Scientist: What surface does this 75-residue minibinder cover on the dynein light chain from Cyprinoidei?

The target sequence is MEILTTKMSDEMQREVLQVALLAVNMYTKDNDIATNIKKEFERKHGGTWHCIIGSSGYNVKLKCYINVSVGDKDILLFRTD

The starting binder is MSEAERKEEFKRRLRARYEAAIARKELDLSPAEVEDIVEQFANMIADDGDFENAMRIIPVIVESFVAADAERRAQ

Co-folded model of the target and the binder:
């Protein structure tokens, strides 16, 4: 499990790793994994979050984002507000 | 407007914004990659049901990809 790029507090980065690991182990479909991560962050932190799973070619530059590799999945999570 | 119709409208608008950026050579994404991104956003937002908010932030979404691509190319 590896953080690729990020703009996010160290505490929140650790939270992403925990939530993403749980989601990948809980769900098999990428859509369910991404939805779970998005919803957990919206519940815990508020705001509008988005999560995309795909190749490492998907990157954003925003005020708050993270791209992590978990197993064979690249997970991009970011906040738009 | 139905949820299905709102989903298709969101997809249309998001896709058009990506295609415009690609036409301006600000993004290097294939048509397949654009469709993958658009479908993932649409499915996630359909679960939440808030396509009106999603439509308002389409420029923010696409410009964030554009900014990342520009930074990568400058390296």
């Amino acid at each position: 499990m590896e953080i690729l790029t990020t703009k996010m507090s160290d505490e929140m980065q650790r939270e992403v790793l925990q939530v993403a690991l749980l989601a990948v182990n809980m769900y098999t479909k990428d859509n369910d994994i991404a939805t779970n991560i998005k919803k957990e962050f919206e519940r815990k932190h508020g705001g509008t979050w988005h999560c995309i799973i795909g190749s490492s070619g998907y990157n954003v530059k925003l005020k708050c984002y993270i791209n992590v590799s978990v197993g064979d999945k690249d997970i991009l999570l970011f906040r738009t507000d | 407007m139905s949820e299905a119709e709102r989903k298709e409208e969101f997809k249309r608008r998001l896709r058009a914004r990506y295609e415009a950026a690609i036409a301006r050579k600000e993004l290097d994404l294939s048509p397949a990659e654009v469709e993958d991104i658009v479908e993932q956003f649409a499915n996630m937002i359909a679960d939440d049901g808030d396509f009106e908010n999603a439509m308002r932030i389409i420029p923010v979404i696409v410009e964030s990809f554009v900014a990342a691509d520009a930074e990568r190319r400058a390296q």

Colleague: Its second and third helices lie across strands bearing the target's H50, I52 and F78, a loop from G57 to L62, and a helix carrying K38 and K39. All the structures and binding effects here come from computation rather than measurement. Each variant is compared with the baseline, the best design so far.

Scientist: What does the binder substitution E33Y do?

Colleague: E33, in helix 2, rests against the target's Y58. Tyrosine is predicted to impair binding, so the baseline stands. The variant has no reliable pose, but a large, rigid ring may fit poorly beside Y58.

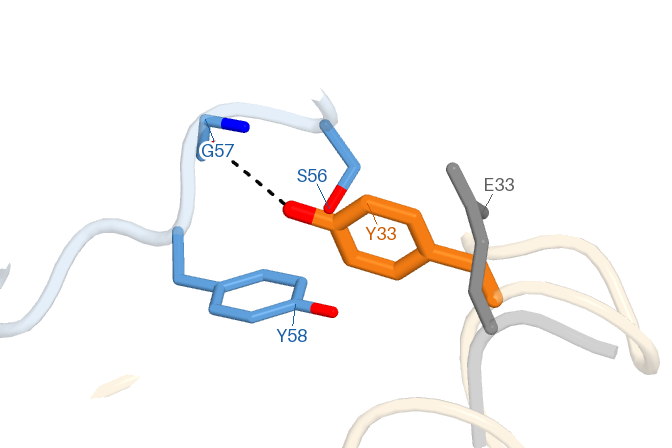
E33Y with target S56, G57 and Y58, showing the old side chain in gray, the new one in orange and the target residues in blue. Only one of the repeated predictions is pictured each time, with dashes for its possible hydrogen bonds; some don't hold up in repeat predictions, and the text doesn't count them.

Scientist: And F65S, in helix 3?

Colleague: F65 lies against V60 in the target's loop. This substitution is also predicted to impair binding and is dropped. Its contacts are uncertain, though serine probably offers too little nonpolar surface to cover the valine.

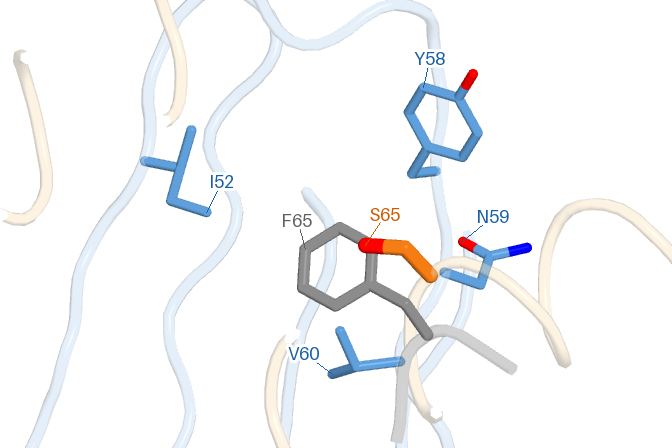
F65S with target I52, Y58, N59 and V60.

Scientist: What about S64I next door?

Colleague: S64 touches the target's V60 and L62, and its backbone hydrogen-bonds to that of target K61. Isoleucine is predicted to impair binding, so serine stays. No dependable pose emerges; extra bulk might hold the two backbones apart.

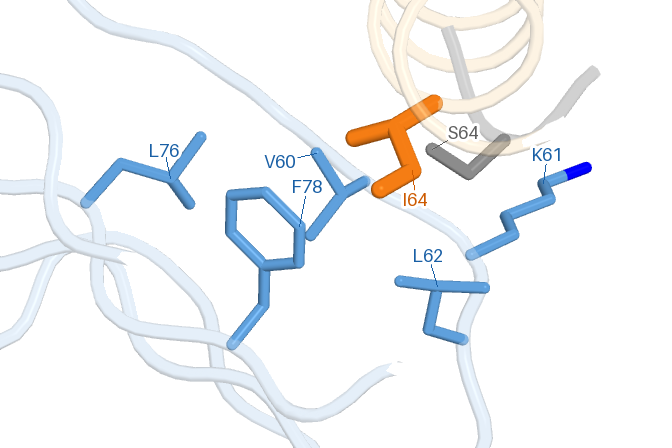
S64I with target V60, K61, L62 and F78.

Scientist: What happens when D48K reverses a charge?

Colleague: D48, in helix 3, forms a salt bridge with target K38 but also sits near the negative target residue E42. The reversal is predicted to impair binding and is not kept. The placement is unclear, but repulsion from K38 could outweigh any attraction to E42.

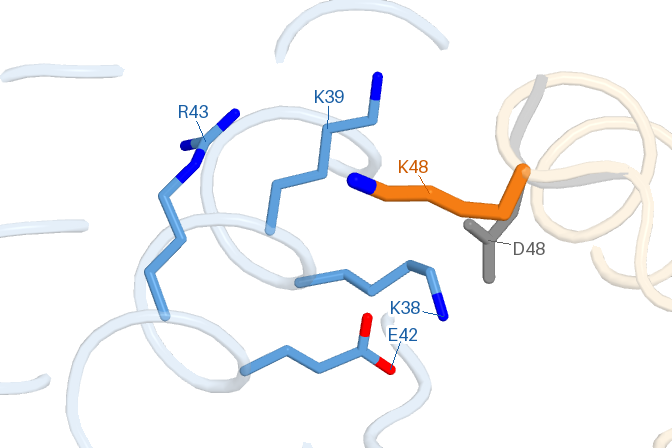
D48K overlaid on the baseline pose, with target K38, K39, E42 and R43.

Scientist: How do F41L and A46V fare together?

Colleague: F41, in helix 2, contacts the target's H50, I52 and F78, while A46, in a binder loop, has no steady partner. The pair is predicted to improve binding and becomes the baseline. L41 keeps H50 and I52 but loses F78, and V46 still makes no lasting contact. Leucine may settle more easily against the strands, but the contacts don't explain the gain, and neither substitution can take the credit alone.

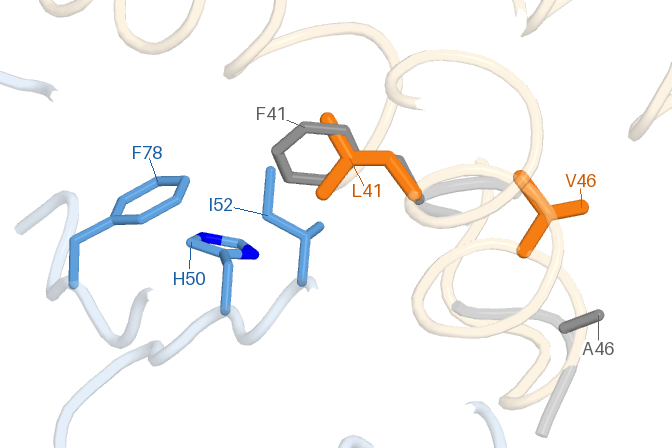
F41L and A46V with target H50, I52 and F78.

Scientist: What about N43T with F65Y?

Colleague: N43, in helix 2, grazes target N31, and F65 meets target V60. This variant is predicted to impair binding severely, and both substitutions are dropped. It cannot be placed reliably. Burying tyrosine's hydroxyl against a nonpolar surface could be costly, though the threonine may also contribute.

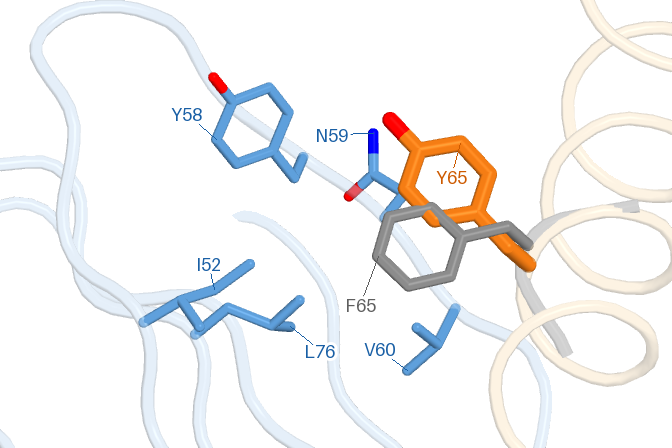
F65Y overlaid on the baseline pose, with target I52, Y58, N59 and V60.

Scientist: And Q40Y?

Colleague: Q40, in helix 2, lies against the target's I52 and I53 and hydrogen-bonds to the I53 backbone. Tyrosine is predicted to impair binding greatly, so glutamine remains. There is no trustworthy pose, but the ring probably cannot reproduce the amide's bond to the strand.

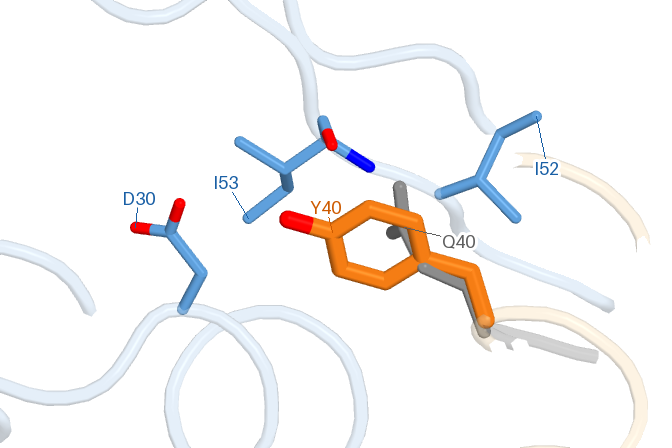
Q40Y overlaid on the baseline pose, with target D30, I52 and I53.

Scientist: How does S64T compare with the baseline?

Colleague: S64 still sits against target V60 and L62, with its backbone bonded to target K61. Threonine is predicted to impair binding sharply and is set aside. Its contacts are unresolved. Since it retains a hydroxyl, the added methyl group is the likely difficulty.

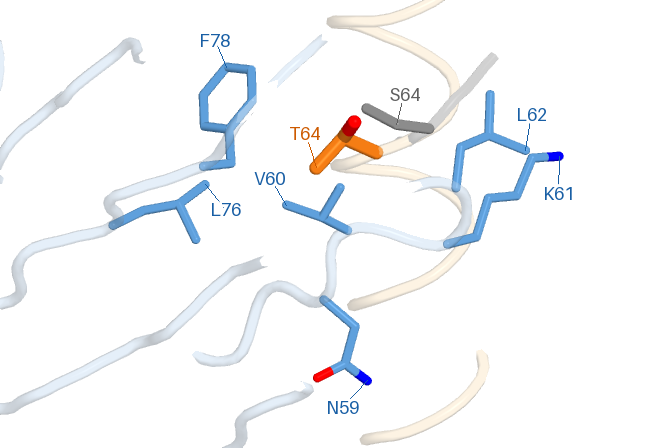
S64T with target V60, K61, L62 and F78.

Scientist: What if D48L is combined with A68S?

Colleague: In this baseline D48 only brushes the target's K38 and K39, while A68, in helix 3, rests on target N59 and V60. Together they are predicted to impair binding heavily, so neither is kept. No clear pose results. Losing a negative charge near the lysines or adding a polar group beside the valine could each be responsible.

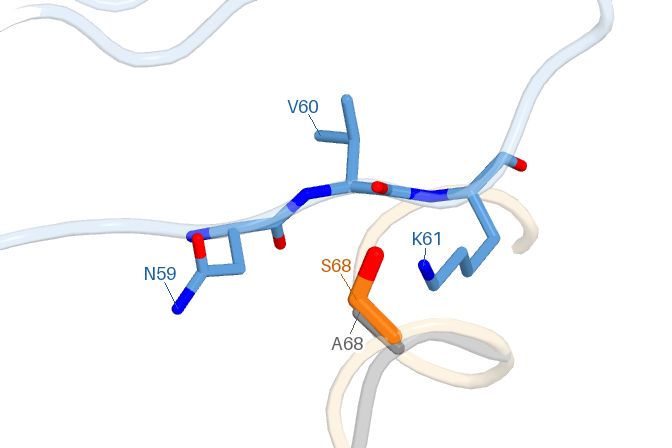
A68S overlaid on the baseline pose, with target N59, V60 and K61.

Scientist: What does S64V do?

Colleague: It replaces the same serine, beside target V60 and L62 and backbone-bonded to K61. Valine is predicted to impair binding strongly, leaving the baseline unchanged. Again the pose is uncertain. Isoleucine, threonine and valine all branch at the beta carbon, which may crowd this close backbone approach and is also less favorable in a helix.

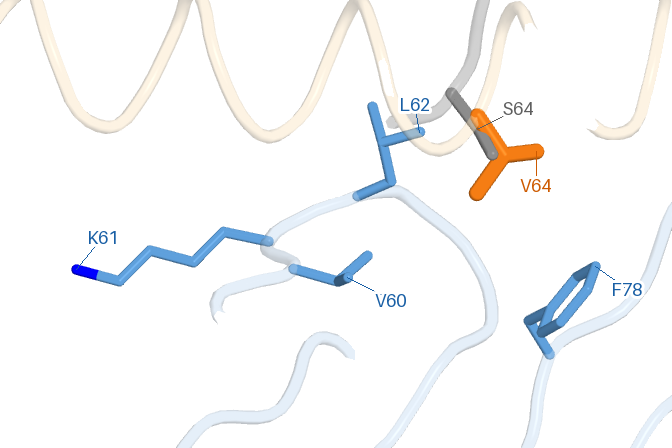
S64V with target V60, K61, L62 and F78.

Scientist: And Q40M together with N43A?

Colleague: Q40 touches target I52 and I53 and bonds to the latter's backbone, while N43 just reaches target N31. The combination is predicted to impair binding by a wide margin and is discarded. It has no dependable pose. Methionine, like tyrosine, lacks the amide, which suggests that the hydrogen bond matters, although the effect of N43A cannot be separated.

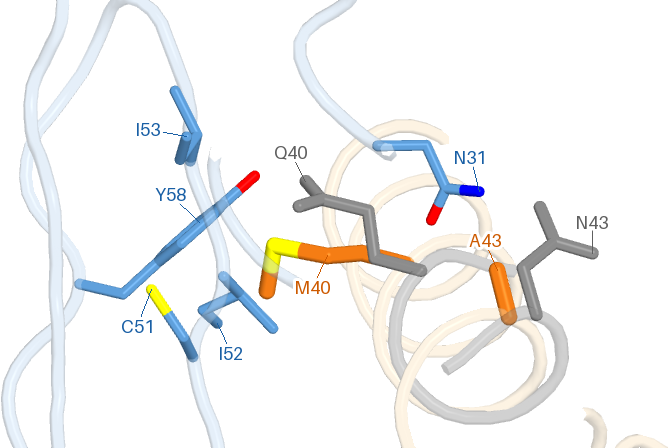
Q40M and N43A overlaid on the baseline pose, with target N31, I52 and I53.

Scientist: What happens with E33I?

Colleague: E33 still leans on target Y58. Isoleucine is predicted to improve binding and joins the baseline. I33 keeps that contact, although the binder's D36 loses its hydrogen bond to Y58. A compact nonpolar side chain plausibly suits the ring better than either charged glutamate or bulky tyrosine.

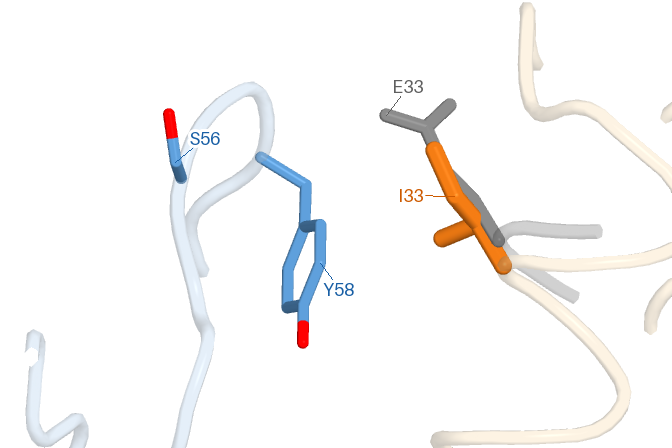
E33I with target S56 and Y58.

Scientist: How about F65L?

Colleague: F65 now touches both Y58 and V60 of the target. Leucine is predicted to impair binding severely, so phenylalanine stays. With no reliable pose, the tentative inference is that hydrophobicity is not enough, and that the ring's reach and flat shape matter.

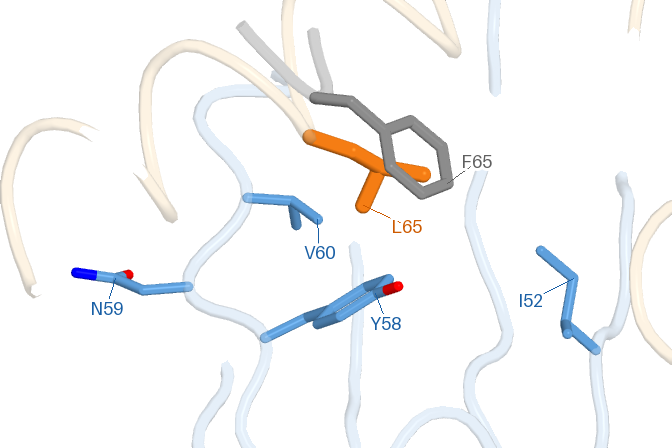
F65L with target I52, Y58, N59 and V60.

Scientist: And I57S?

Colleague: I57, in helix 3, sits against the target's H50 and T80. Serine is predicted to improve binding greatly and is carried forward. S57 hydrogen-bonds to both residues while staying in contact with T80. Elsewhere, binder I37 now meets target I52, binder M44 meets target T35, and binder N53 meets target T48. The small hydroxyl side chain probably satisfies the polar histidine and threonine and lets the helices settle closer.

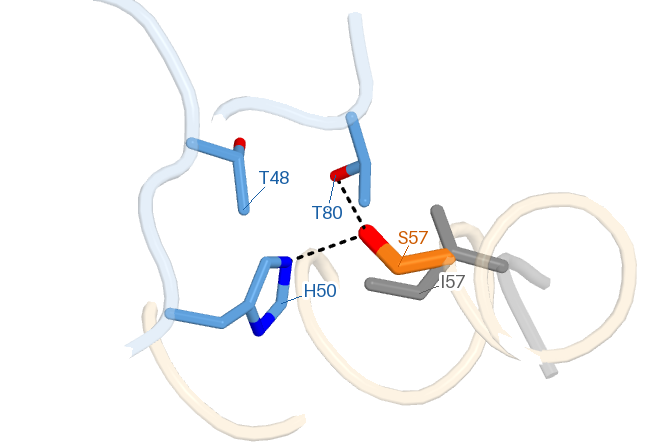
I57S with target T48, H50 and T80.

Scientist: What does A68I do?

Colleague: A68 rests on target N59 and V60. Isoleucine is predicted to impair binding, so alanine remains. I68 keeps both partners and adds target K61, so the contacts alone don't explain the loss. The larger side chain may crowd the loop.

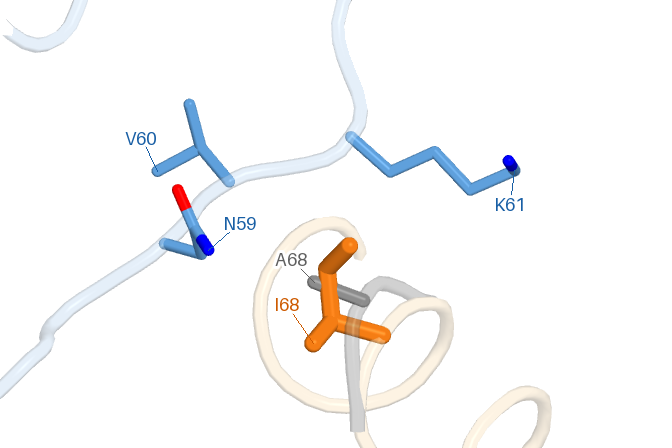
A68I with target N59, V60 and K61.

Scientist: What about M44Q?

Colleague: M44, in helix 2, lies between T35 and K38 on the target's helix and H50 and C51 on its strand. Glutamine is predicted to leave binding about the same, and the baseline keeps methionine. Q44 retains T35 and K38 but exchanges the strand packing for a hydrogen bond to the C51 backbone, perhaps an even trade.

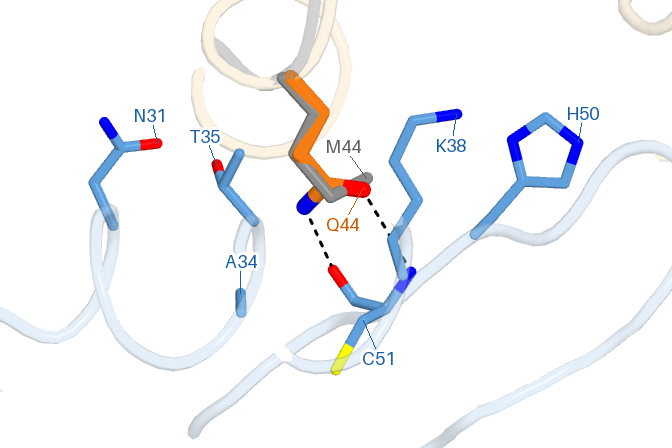
M44Q with target T35, K38, H50 and C51.

Scientist: And F65P?

Colleague: F65 covers target Y58 and V60. Proline is predicted to impair binding drastically and is not adopted. The variant cannot be positioned with confidence. Proline removes the aromatic ring and lacks a backbone NH, so it may also distort the helix beside the binder's S64.

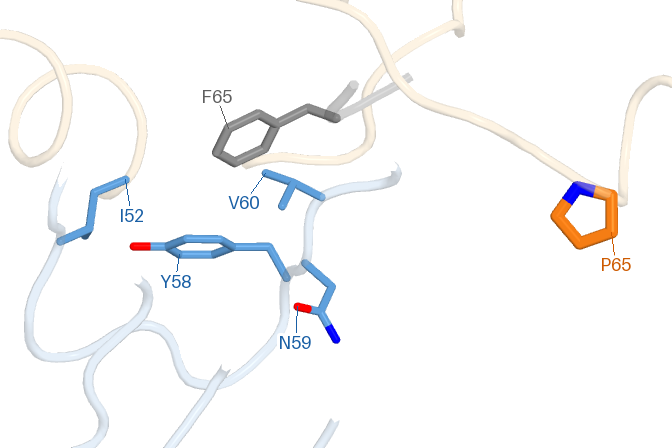
F65P overlaid on the baseline pose, with target I52, Y58, N59 and V60.

Scientist: Which design ranks best overall?

Colleague: The one carrying E33I, F41L, A46V and I57S. It is predicted to bind far better than the start, and its interface is modelled with confidence.

Its sequence is MSEAERKEEFKRRLRARYEAAIARKELDLSPAIVEDIVEQLANMIVDDGDFENAMRSIPVIVESFVAADAERRAQ

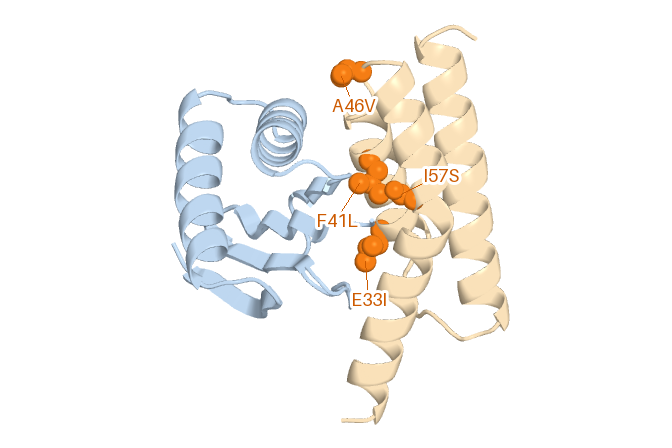
The whole final complex, with the target pale blue, the binder pale orange and the side chains that differ from the start as orange spheres.

Scientist: So what does this target want from a binder?

Colleague: Along binder helix 2, the predictions favor a compact nonpolar residue at 33 against target Y58, and glutamine at 40 to bond with the target's I53 backbone. Binder I37 and L41 cover target I52, though leucine is supported only together with A46V. Position 44 accepts methionine or glutamine.

Along helix 3, they favor a small hydrogen-bonding residue at 57 facing target H50 and T80. Against the target's loop they prefer serine at 64, phenylalanine at 65 and alanine at 68. Binder E71 and D50 add modelled salt bridges to target K61 and K39, respectively, though no variant tests them.

The predictions argue against tyrosine at binder position 33, losing the amide at 40, lysine at 48, beta-branched residues at 64, replacing the phenylalanine at 65, and extra bulk at 68.